# Nanobody design against an acyl carrier protein

The target is an acyl carrier protein from Actinomycetota: MSEEIQQQLRTFIVEEIFGDSGMEVPADMPLLSGFLDSFGLMQLLNFIEDTYDVAIANREVVDENFASLGAVAAFVGRKLAGKE

The starting nanobody, numbered sequentially along its chain: EVQLVESGGGLVRAGGSLRLSCAASLRGITSNNYTVGWFRQDPGKEREFVAAIKWLDGSTSYPDSVKGRFTISKDNARNAVYLQMNNLKPEDTAVYYCAVFTRDPALGRQTAYWGQGTQVTVSS

Modelled complex:
């Protein structure tokens, strides 16, 4: 279920945020509190809102949702489930 | 020009310790707002996150698999990052890479620089 979302997010992070086509992004690599800077975080949020047609509140930008690629994918899955 | 060289790998028995070093030449990086990490990879497997340290404030991050056993640290004077690995297990066997993630002001995006890796082998 969230594997497809995780791959879409991984592709965006590698190609658009890091610009390094050979880079691997492990699912547990820390994003919000680690390797993603504030501008990269903004790019990721915009991508998610535009791609999945969801809204992300500032209070939702926390480690539980954004600490890792896996966490972000699960969060997006939850946002999509709530749209119905 | 950014160059990273890992050292300190080797063969060690389970329960033992190793200290990895990452010597960095960060010429061309103008901000201290970068993150240095250790990653590891077995042949044919995906690369795994091991440890991170933010250069500016020294904050650290670890996955559960190594938390309490591994410690990342830095030496500002030597532009070096270390990974102290204690209570090593056969599962820790891998090639270990250090990496620097920083924002490239010319490109307006983040980029990552990787070392060539150092082998760690843990025998039972």
């Amino acid at each position: 279920m969230s594997e497809e979302i995780q791959q879409q997010l991984r592709t965006f992070i590698v190609e658009e945020i890091f610009g390094d086509s050979g880079m691997e992004v492990p699912a547990d690599m820390p994003l919000l509190s680690g390797f993603l800077d504030s501008f990269g975080l903004m790019q990721l949020l915009n991508f998610i809102e535009d791609t999945y047609d969801v809204a992300i509140a500032n209070r939702e930008v926390v480690d539980e949702n954004f600490a890792s690629l896996g966490a972000v994918a699960a969060f997006v899955g939850r946002k999509l489930a709530g749209k119905e | 020009e950014v160059q990273l060289v890992e050292s300190g790998g080797g063969l060690v028995r389970a329960g033992g310790s190793l200290r990895l070093s990452c010597a960095a030449s960060l010429r061309g990086i103008t901000s201290n707002n970068y993150t240095v990490g250790w990653f590891r990879q077995d042949p044919g497997k995906e690369r795994e996150f091991v440890a991170a340290i933010k250069w500016l404030d020294g904050s650290t991050s670890y996955p559960d698999s190594v938390k309490g056993r591994f410690t990342i640290s830095k030496d500002n004077a030597r532009n070096a990052v270390y990974l102290q690995m204690n209570n090593l297990k056969p599962e820790d066997t891998a090639v270990y890479y250090c990496a620097v993630f920083t924002r490239d002001p010319a490109l307006g995006r983040q980029t990552a620089y990787w070392g060539q890796g150092t082998q760690v082998t843990v025998s039972s």

All structures and binding outcomes here are predictions from a modeled interface, not measurements.

## Step 1

Binder Lys54 to Leu in CDR2 and Ala112 to Ile in CDR3 leave predicted affinity about level. Leu54 keeps the lysine's contact with target Ser33 but loses Gly34. Ile112 rests against target Phe18 and Met23, where alanine only grazes Asp20 and Met23. Elsewhere, binder Arg47 loses a backbone hydrogen bond to target Glu24, and binder Glu46 brings a like charge near it. Gains and losses may cancel, and the starting design remains the parent sequence.

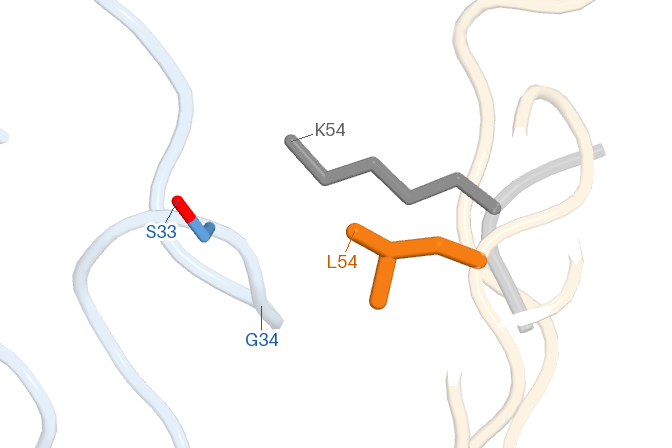
Lys54 to Leu, with the old side chain gray, the new one orange, and target Ser33 and Gly34 blue. In every panel, a dashed line is a polar contact in that particular model; only those that persist from model to model count as bonds in the text.

## Step 2

Arg109 to Lys and Ala112 to Met, both in CDR3, give a poorer predicted binder. In the parent sequence, Arg109 hydrogen-bonds to the backbone of target Gly19, and Ala112 lies at the edge of target Asp20 and Met23. The variant cannot be placed reliably, so its contacts are unknown and neither replacement can be singled out.

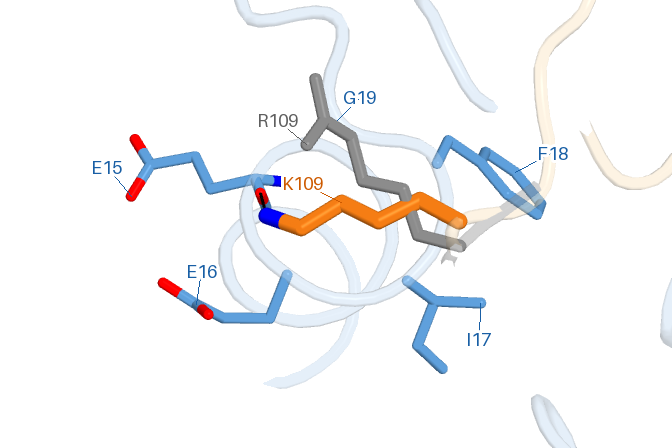
Arg109 to Lys beside target Glu15 through Gly19.

## Step 3

With Thr35 to Lys in CDR1, Lys54 to Glu and Ala112 to Arg, predicted affinity falls sharply. Thr35 normally hydrogen-bonds to the backbone of target Gly34 and lies against Phe35. No dependable complex emerges, but long charged side chains plausibly suit the nonpolar surfaces of target Phe35 and Met23 poorly.

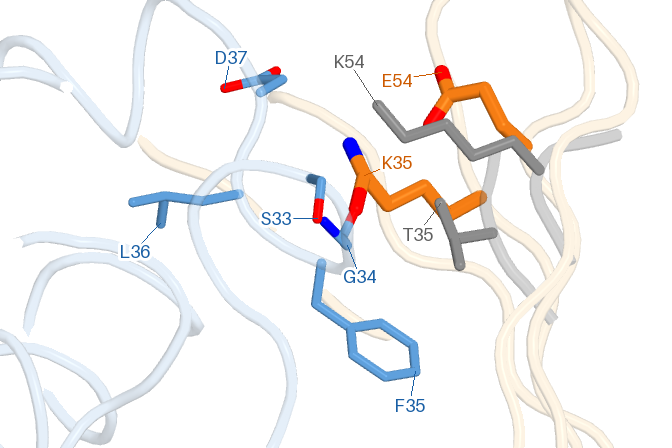
Thr35 to Lys and Lys54 to Glu near target Ser33 through Asp37.

## Step 4

Thr35 to Ala with Lys54 to Val is predicted to be harmless, though it brings no gain and is not kept. Ala35 still touches target Phe35 but has no hydroxyl to bond with Gly34. Val54 only brushes target Ser33 and Gly34, which the lysine contacts more fully. Neither the threonine's hydrogen bond nor the lysine's packing appears essential.

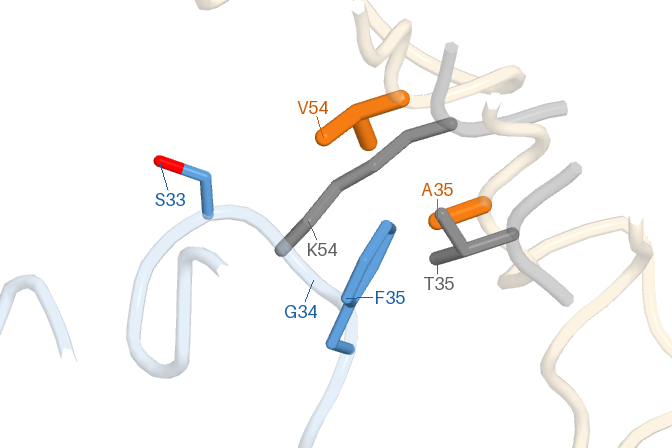
Thr35 to Ala and Lys54 to Val with target Ser33, Gly34 and Phe35.

## Step 5

Gly37 to Leu in CDR1, together with Phe101 to His and Arg109 to Asn in CDR3, makes predicted binding much weaker. In the parent sequence, Phe101 sits among target Phe18, Met23, Met29 and Phe35, with binder Gly37 just reaching that last ring. Histidine may be too polar for this patch, and leucine may crowd it, though the variant's placement is too uncertain to tell.

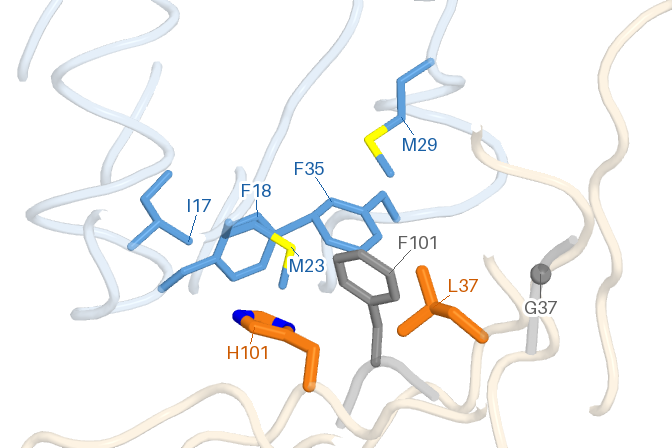
Phe101 to His and Gly37 to Leu with target Phe18, Met23, Met29 and Phe35.

## Step 6

Thr35 to Ile alone leaves predicted binding essentially unchanged. The nanobody adopts a different pose, however, with Ile35 against target Met42, Gln43 and Asn46 instead of Gly34 and Phe35. The step therefore says little about how isoleucine fits the original site. The parent sequence stays as it is.

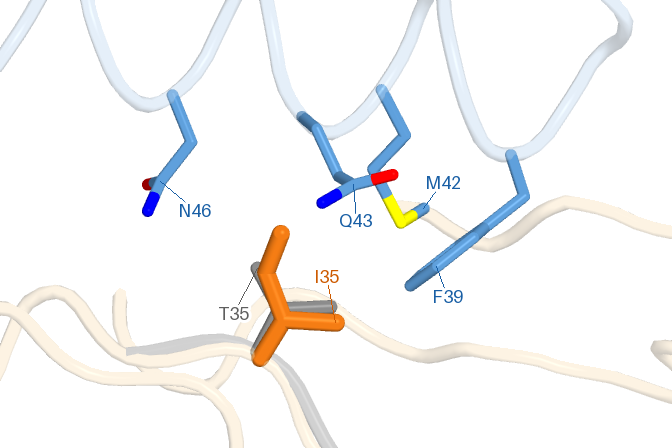
Thr35 to Ile near target Phe39, Met42, Gln43 and Asn46, with the old binder laid onto the new pose.

## Step 7

The variant carrying Val36 to Ile in CDR1, and Arg109 to Leu and Gln110 to Asn in CDR3, is inferior by the score. Val36 has only marginal contact with target Phe35, whereas Gln110 hydrogen-bonds to the backbone of target Phe35 and Asp37 and pairs its own backbone with Ile17. The shorter asparagine may not span that distance, and leucine cannot reproduce the arginine's bond to target Gly19. There is no reliable pose to confirm either idea.

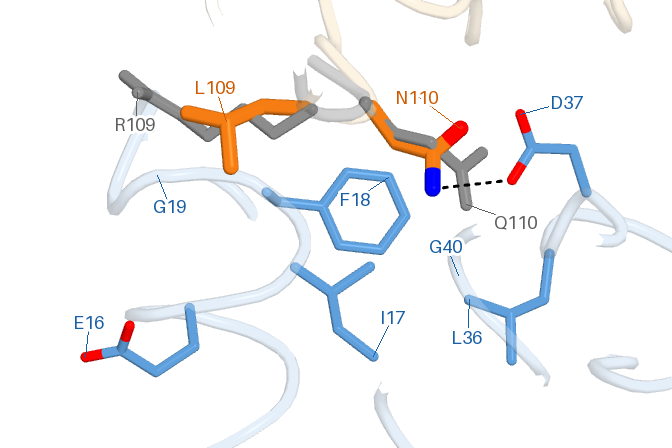
Gln110 to Asn and Arg109 to Leu with target Ile17, Phe18, Gly19, Leu36 and Asp37.

## Step 8

Ala52 to Lys and Lys54 to Val in CDR2, plus Arg103 to His in CDR3, are together predicted to be harmful. In the parent sequence, Ala52 touches target Phe35, while Arg103 forms a salt bridge with target Asp37 and leans on target Phe39. The new arrangement is unresolved, but a mostly neutral histidine would probably lose the bridge, and Lys52 would put charge beside a nonpolar patch.

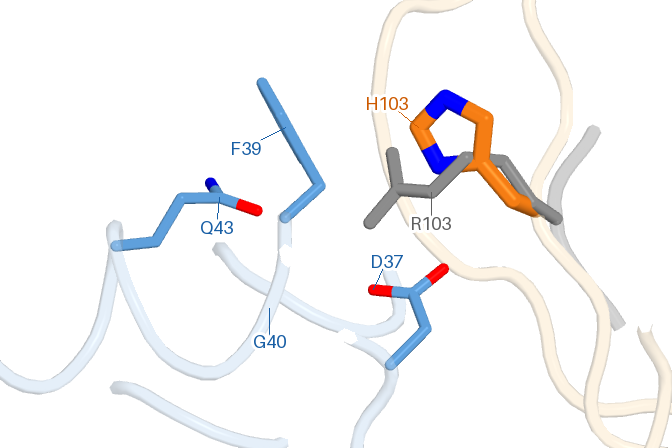
Arg103 to His with target Asp37, Phe39, Gly40 and Gln43.

## Step 9

Thr35 to Trp, Arg103 to Leu and Gln110 to Glu produce a far poorer predicted binder. The model finds no convincing placement. Both Arg103 and Gln110 contact target Asp37 in the parent sequence, so removing a positive charge and adding a negative one may turn attraction into repulsion. Tryptophan may also be too bulky beside target Gly34.

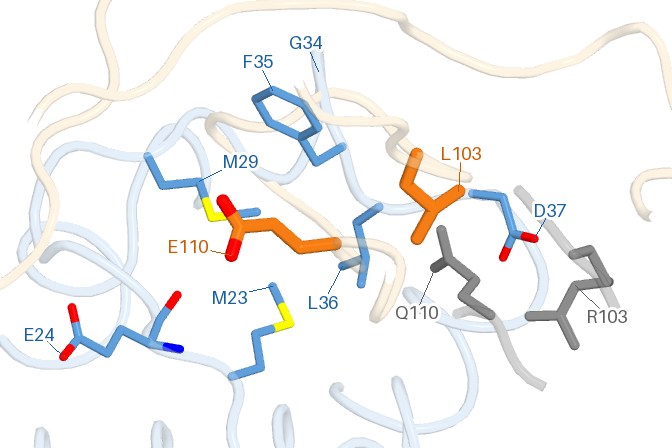
Gln110 to Glu and Arg103 to Leu, with the variant laid onto the earlier pose, shown with target Met23, Phe35, Leu36 and Asp37.

## Step 10

Predicted affinity falls with Gly37 to Ser and Arg109 to Leu, so the starting design is still the parent sequence. Serine adds a polar group close to target Phe35, and leucine removes a hydrogen-bond donor for target Gly19. Either could matter, but the variant's contacts cannot be established.

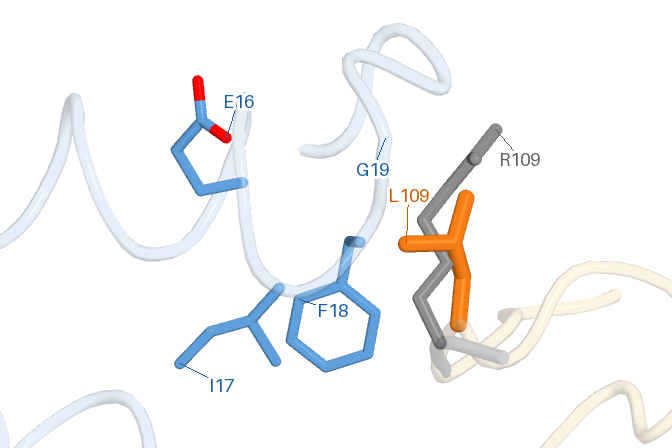
Arg109 to Leu beside target Glu16 through Gly19.

## Step 11

Phe101 to Val and Asp104 to Asn, both in CDR3, give a far better predicted binder, which becomes the parent sequence. Val101 keeps target Phe18 and Phe35 but gives up Met23 and Met29. Binder Phe39 and Ala112 now meet target Met23, and Ala112 gains a backbone hydrogen bond to target Ser21. Binder Arg47 releases target Glu24, and binder Lys54 eases off target Gly34.

The smaller hydrophobic residue may let its neighbors settle closer. Asn104, like the aspartate, makes no lasting contact, but removing a negative charge could help near an acidic target. The two contributions cannot be separated.

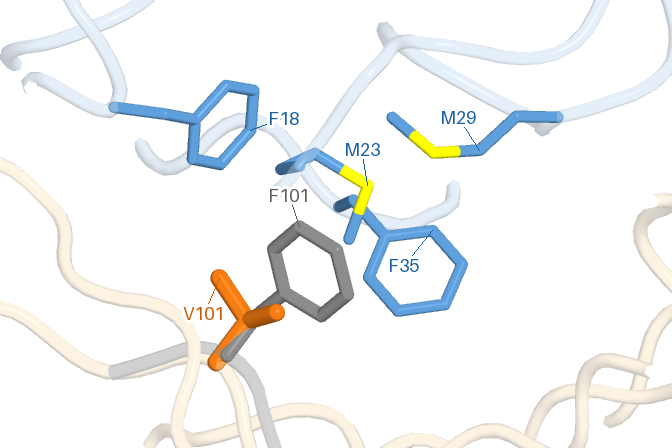
Phe101 to Val with target Phe18, Met23, Met29 and Phe35.

## Step 12

With Thr35 to Ile, Lys54 to Pro and Arg109 to Lys, predicted affinity rises, and all three are carried forward. Arg109 by now only lies against target Gly19. Lys109 keeps that contact and adds a salt bridge to target Glu16 and hydrogen bonds to the backbone of Glu15 and Glu16. Ile35 stays on target Gly34 and Phe35 without the hydrogen bond, and Pro54 gives up an already faint contact.

The lysine's new bonds are a plausible source of the gain. Still, the same replacement belongs to the poorer variant of step 2, so its value may depend on the surrounding sequence.

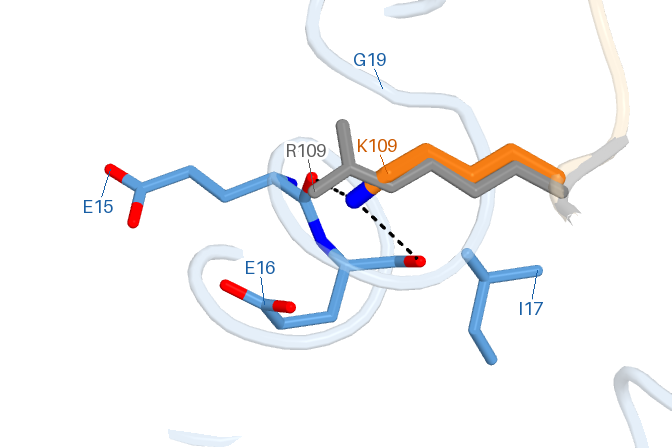
Arg109 to Lys with target Glu15, Glu16, Ile17 and Gly19.

## Step 13

Ser61 to Arg in CDR2, Val101 to Ala and Arg103 to Trp are predicted to be very harmful as a set. No trustworthy pose results, leaving only the old contacts as a guide. Arginine may crowd target Pro30 where serine fits, alanine offers less surface to target Phe18 and Phe35, and tryptophan cannot form the salt bridge with target Asp37.

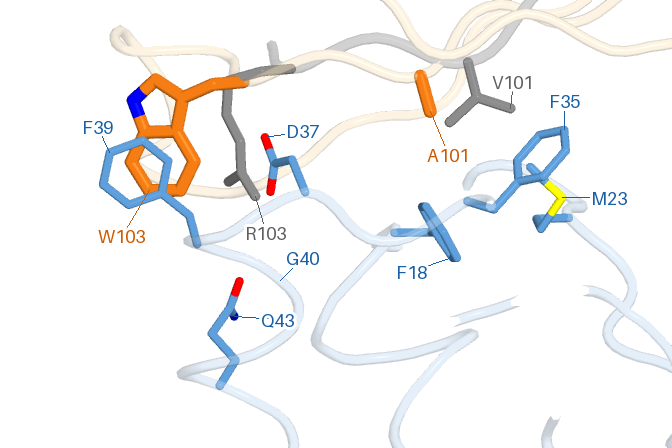
Arg103 to Trp and Val101 to Ala with target Phe18, Phe35, Asp37 and Phe39.

## Step 14

Ile35 to Leu, on its own, makes predicted binding much weaker. Both isomers touch target Gly34 and Phe35. Binder Trp114 loses target Gly22, while binder Arg47 regains its bond to target Glu24 and binder Gln110 gains packing against target Ile17. These small shifts do not explain so large a drop. Side-chain shape may matter, and Ile35 stays.

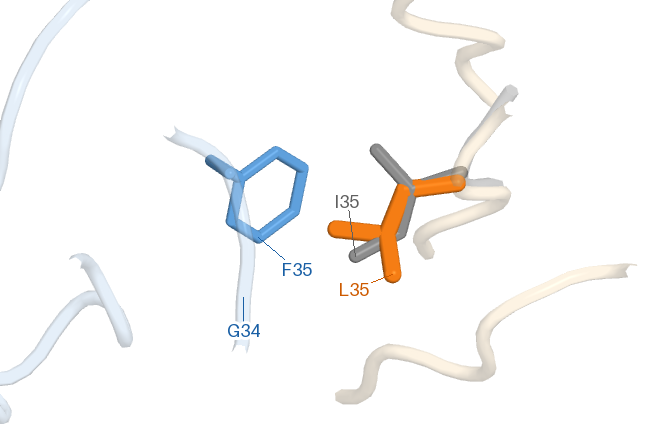
Ile35 to Leu against target Gly34 and Phe35.

## Step 15

Combining Ala52 to Ile and Ser61 to Asn in CDR2 with Thr111 to Ser in CDR3 is far inferior by the score. Ile52 meets target Pro30 and Gly34 instead of Phe35, Asn61 stays on target Pro30, and Ser111 trades a glancing contact with target Ser21 for one with Phe18. Binder Phe49 loses target Phe35, binder Phe39 loses target Met23, and Ala112 loses its bond to target Ser21. Extra bulk at position 52 may pry the interface apart, though it is not tested alone.

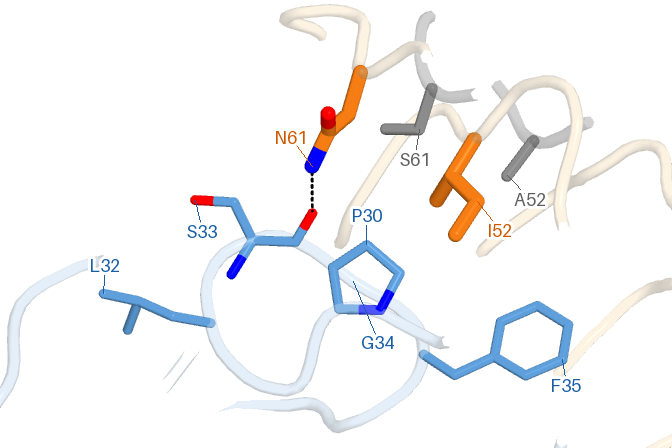
Ala52 to Ile and Ser61 to Asn with target Pro30, Gly34 and Phe35.

## Step 16

Gly37 to Ser, Val101 to Ala and Ala112 to Pro yield a much poorer predicted binder. Its position on the target is uncertain. Proline lacks a backbone NH and restricts the chain, which could disrupt the bond between Ala112 and target Ser21. The other two replacements may weaken the nonpolar enclosure of target Phe35.

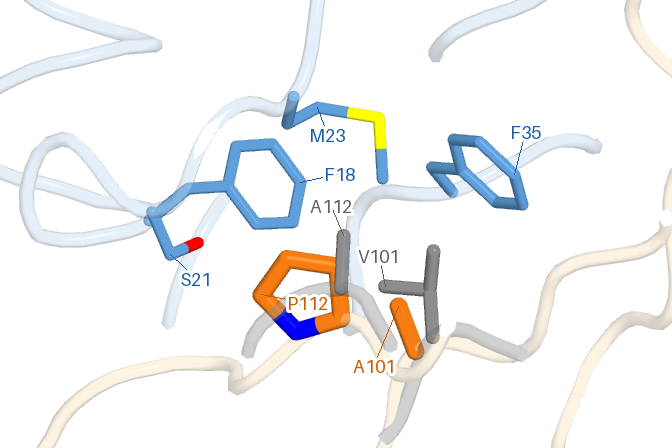
Ala112 to Pro and Val101 to Ala with target Phe18, Ser21, Met23 and Phe35.

## Step 17

Thr111 to Ile is predicted to be helpful and joins the parent sequence. Threonine only skims target Ser21, whereas isoleucine sits against it. As the sole replacement, it accounts for the gain, perhaps by adding nonpolar surface while keeping threonine's beta-branched shape.

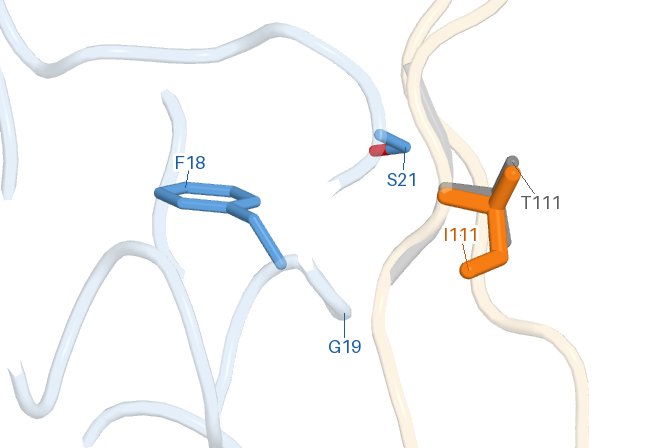
Thr111 to Ile with target Phe18, Gly19 and Ser21.

## Step 18

With Ile29 to Val in CDR1, Ser59 to Asn in CDR2 and Thr102 to Ile in CDR3, predicted binding is stronger, and all three are kept. None has a persistent target contact before or after, and Ile111 loses its packing against target Ser21. The contacts do not explain the gain, although an effect on loop shape is possible.

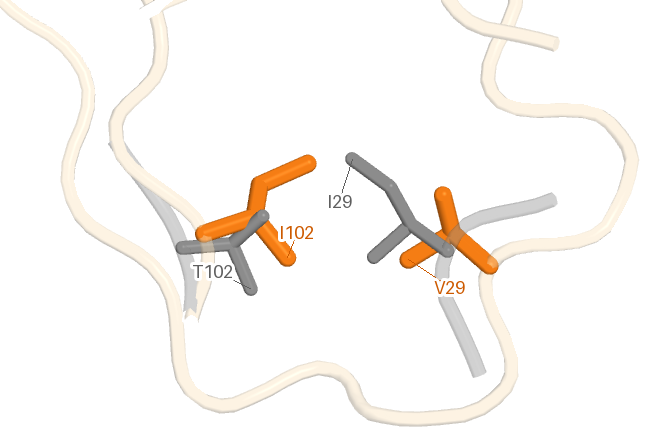
Ile29 to Val and Thr102 to Ile, with no target residue near enough to draw.

## The resulting design

The best design comes from step 18 and is a far better predicted binder than the starting nanobody: EVQLVESGGGLVRAGGSLRLSCAASLRGVTSNNYIVGWFRQDPGKEREFVAAIPWLDGNTSYPDSVKGRFTISKDNARNAVYLQMNNLKPEDTAVYYCAVVIRNPALGKQIAYWGQGTQVTVSS

It carries Val29, Ile35, Pro54, Asn59, Val101, Ile102, Asn104, Lys109 and Ile111, and its interface is modeled with confidence.

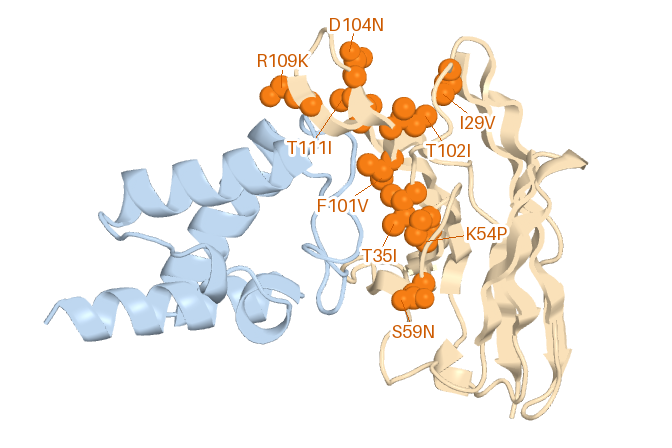
The whole final complex, with the target pale blue, the binder pale orange, and side chains that differ from the start as orange spheres.

## What this target wants

The predictions favor a close nonpolar fit around target Phe35, supplied by binder Ile35, Ala52 and Val101 and framework Phe39 and Phe49. Together these also cover target Phe18, Met23, Met29 and Pro30. Larger is not necessarily better: valine is the favored residue at 101, though never tested alone, and isoleucine is strongly preferred to leucine at 35.

Around this core, the favored design uses CDR3 for polar contacts. Arg103 pairs with target Asp37, Lys109 pairs with target Glu16, and Gln110 bonds to the target backbone at Ile17, Phe35 and Asp37. Ala112 and framework Trp114 hold target Ser21, and isoleucine is preferred to threonine at 111. Binder position 54 appears comparatively tolerant.

The predictions argue against enlarging binder Gly37 or Ala52, putting lysine or tryptophan at 35, using histidine or alanine at 101, removing the positive charge at 103 or 109, altering Gln110, and placing proline or arginine at 112. These cautions all come from combined replacements, so each is an inference about the individual position.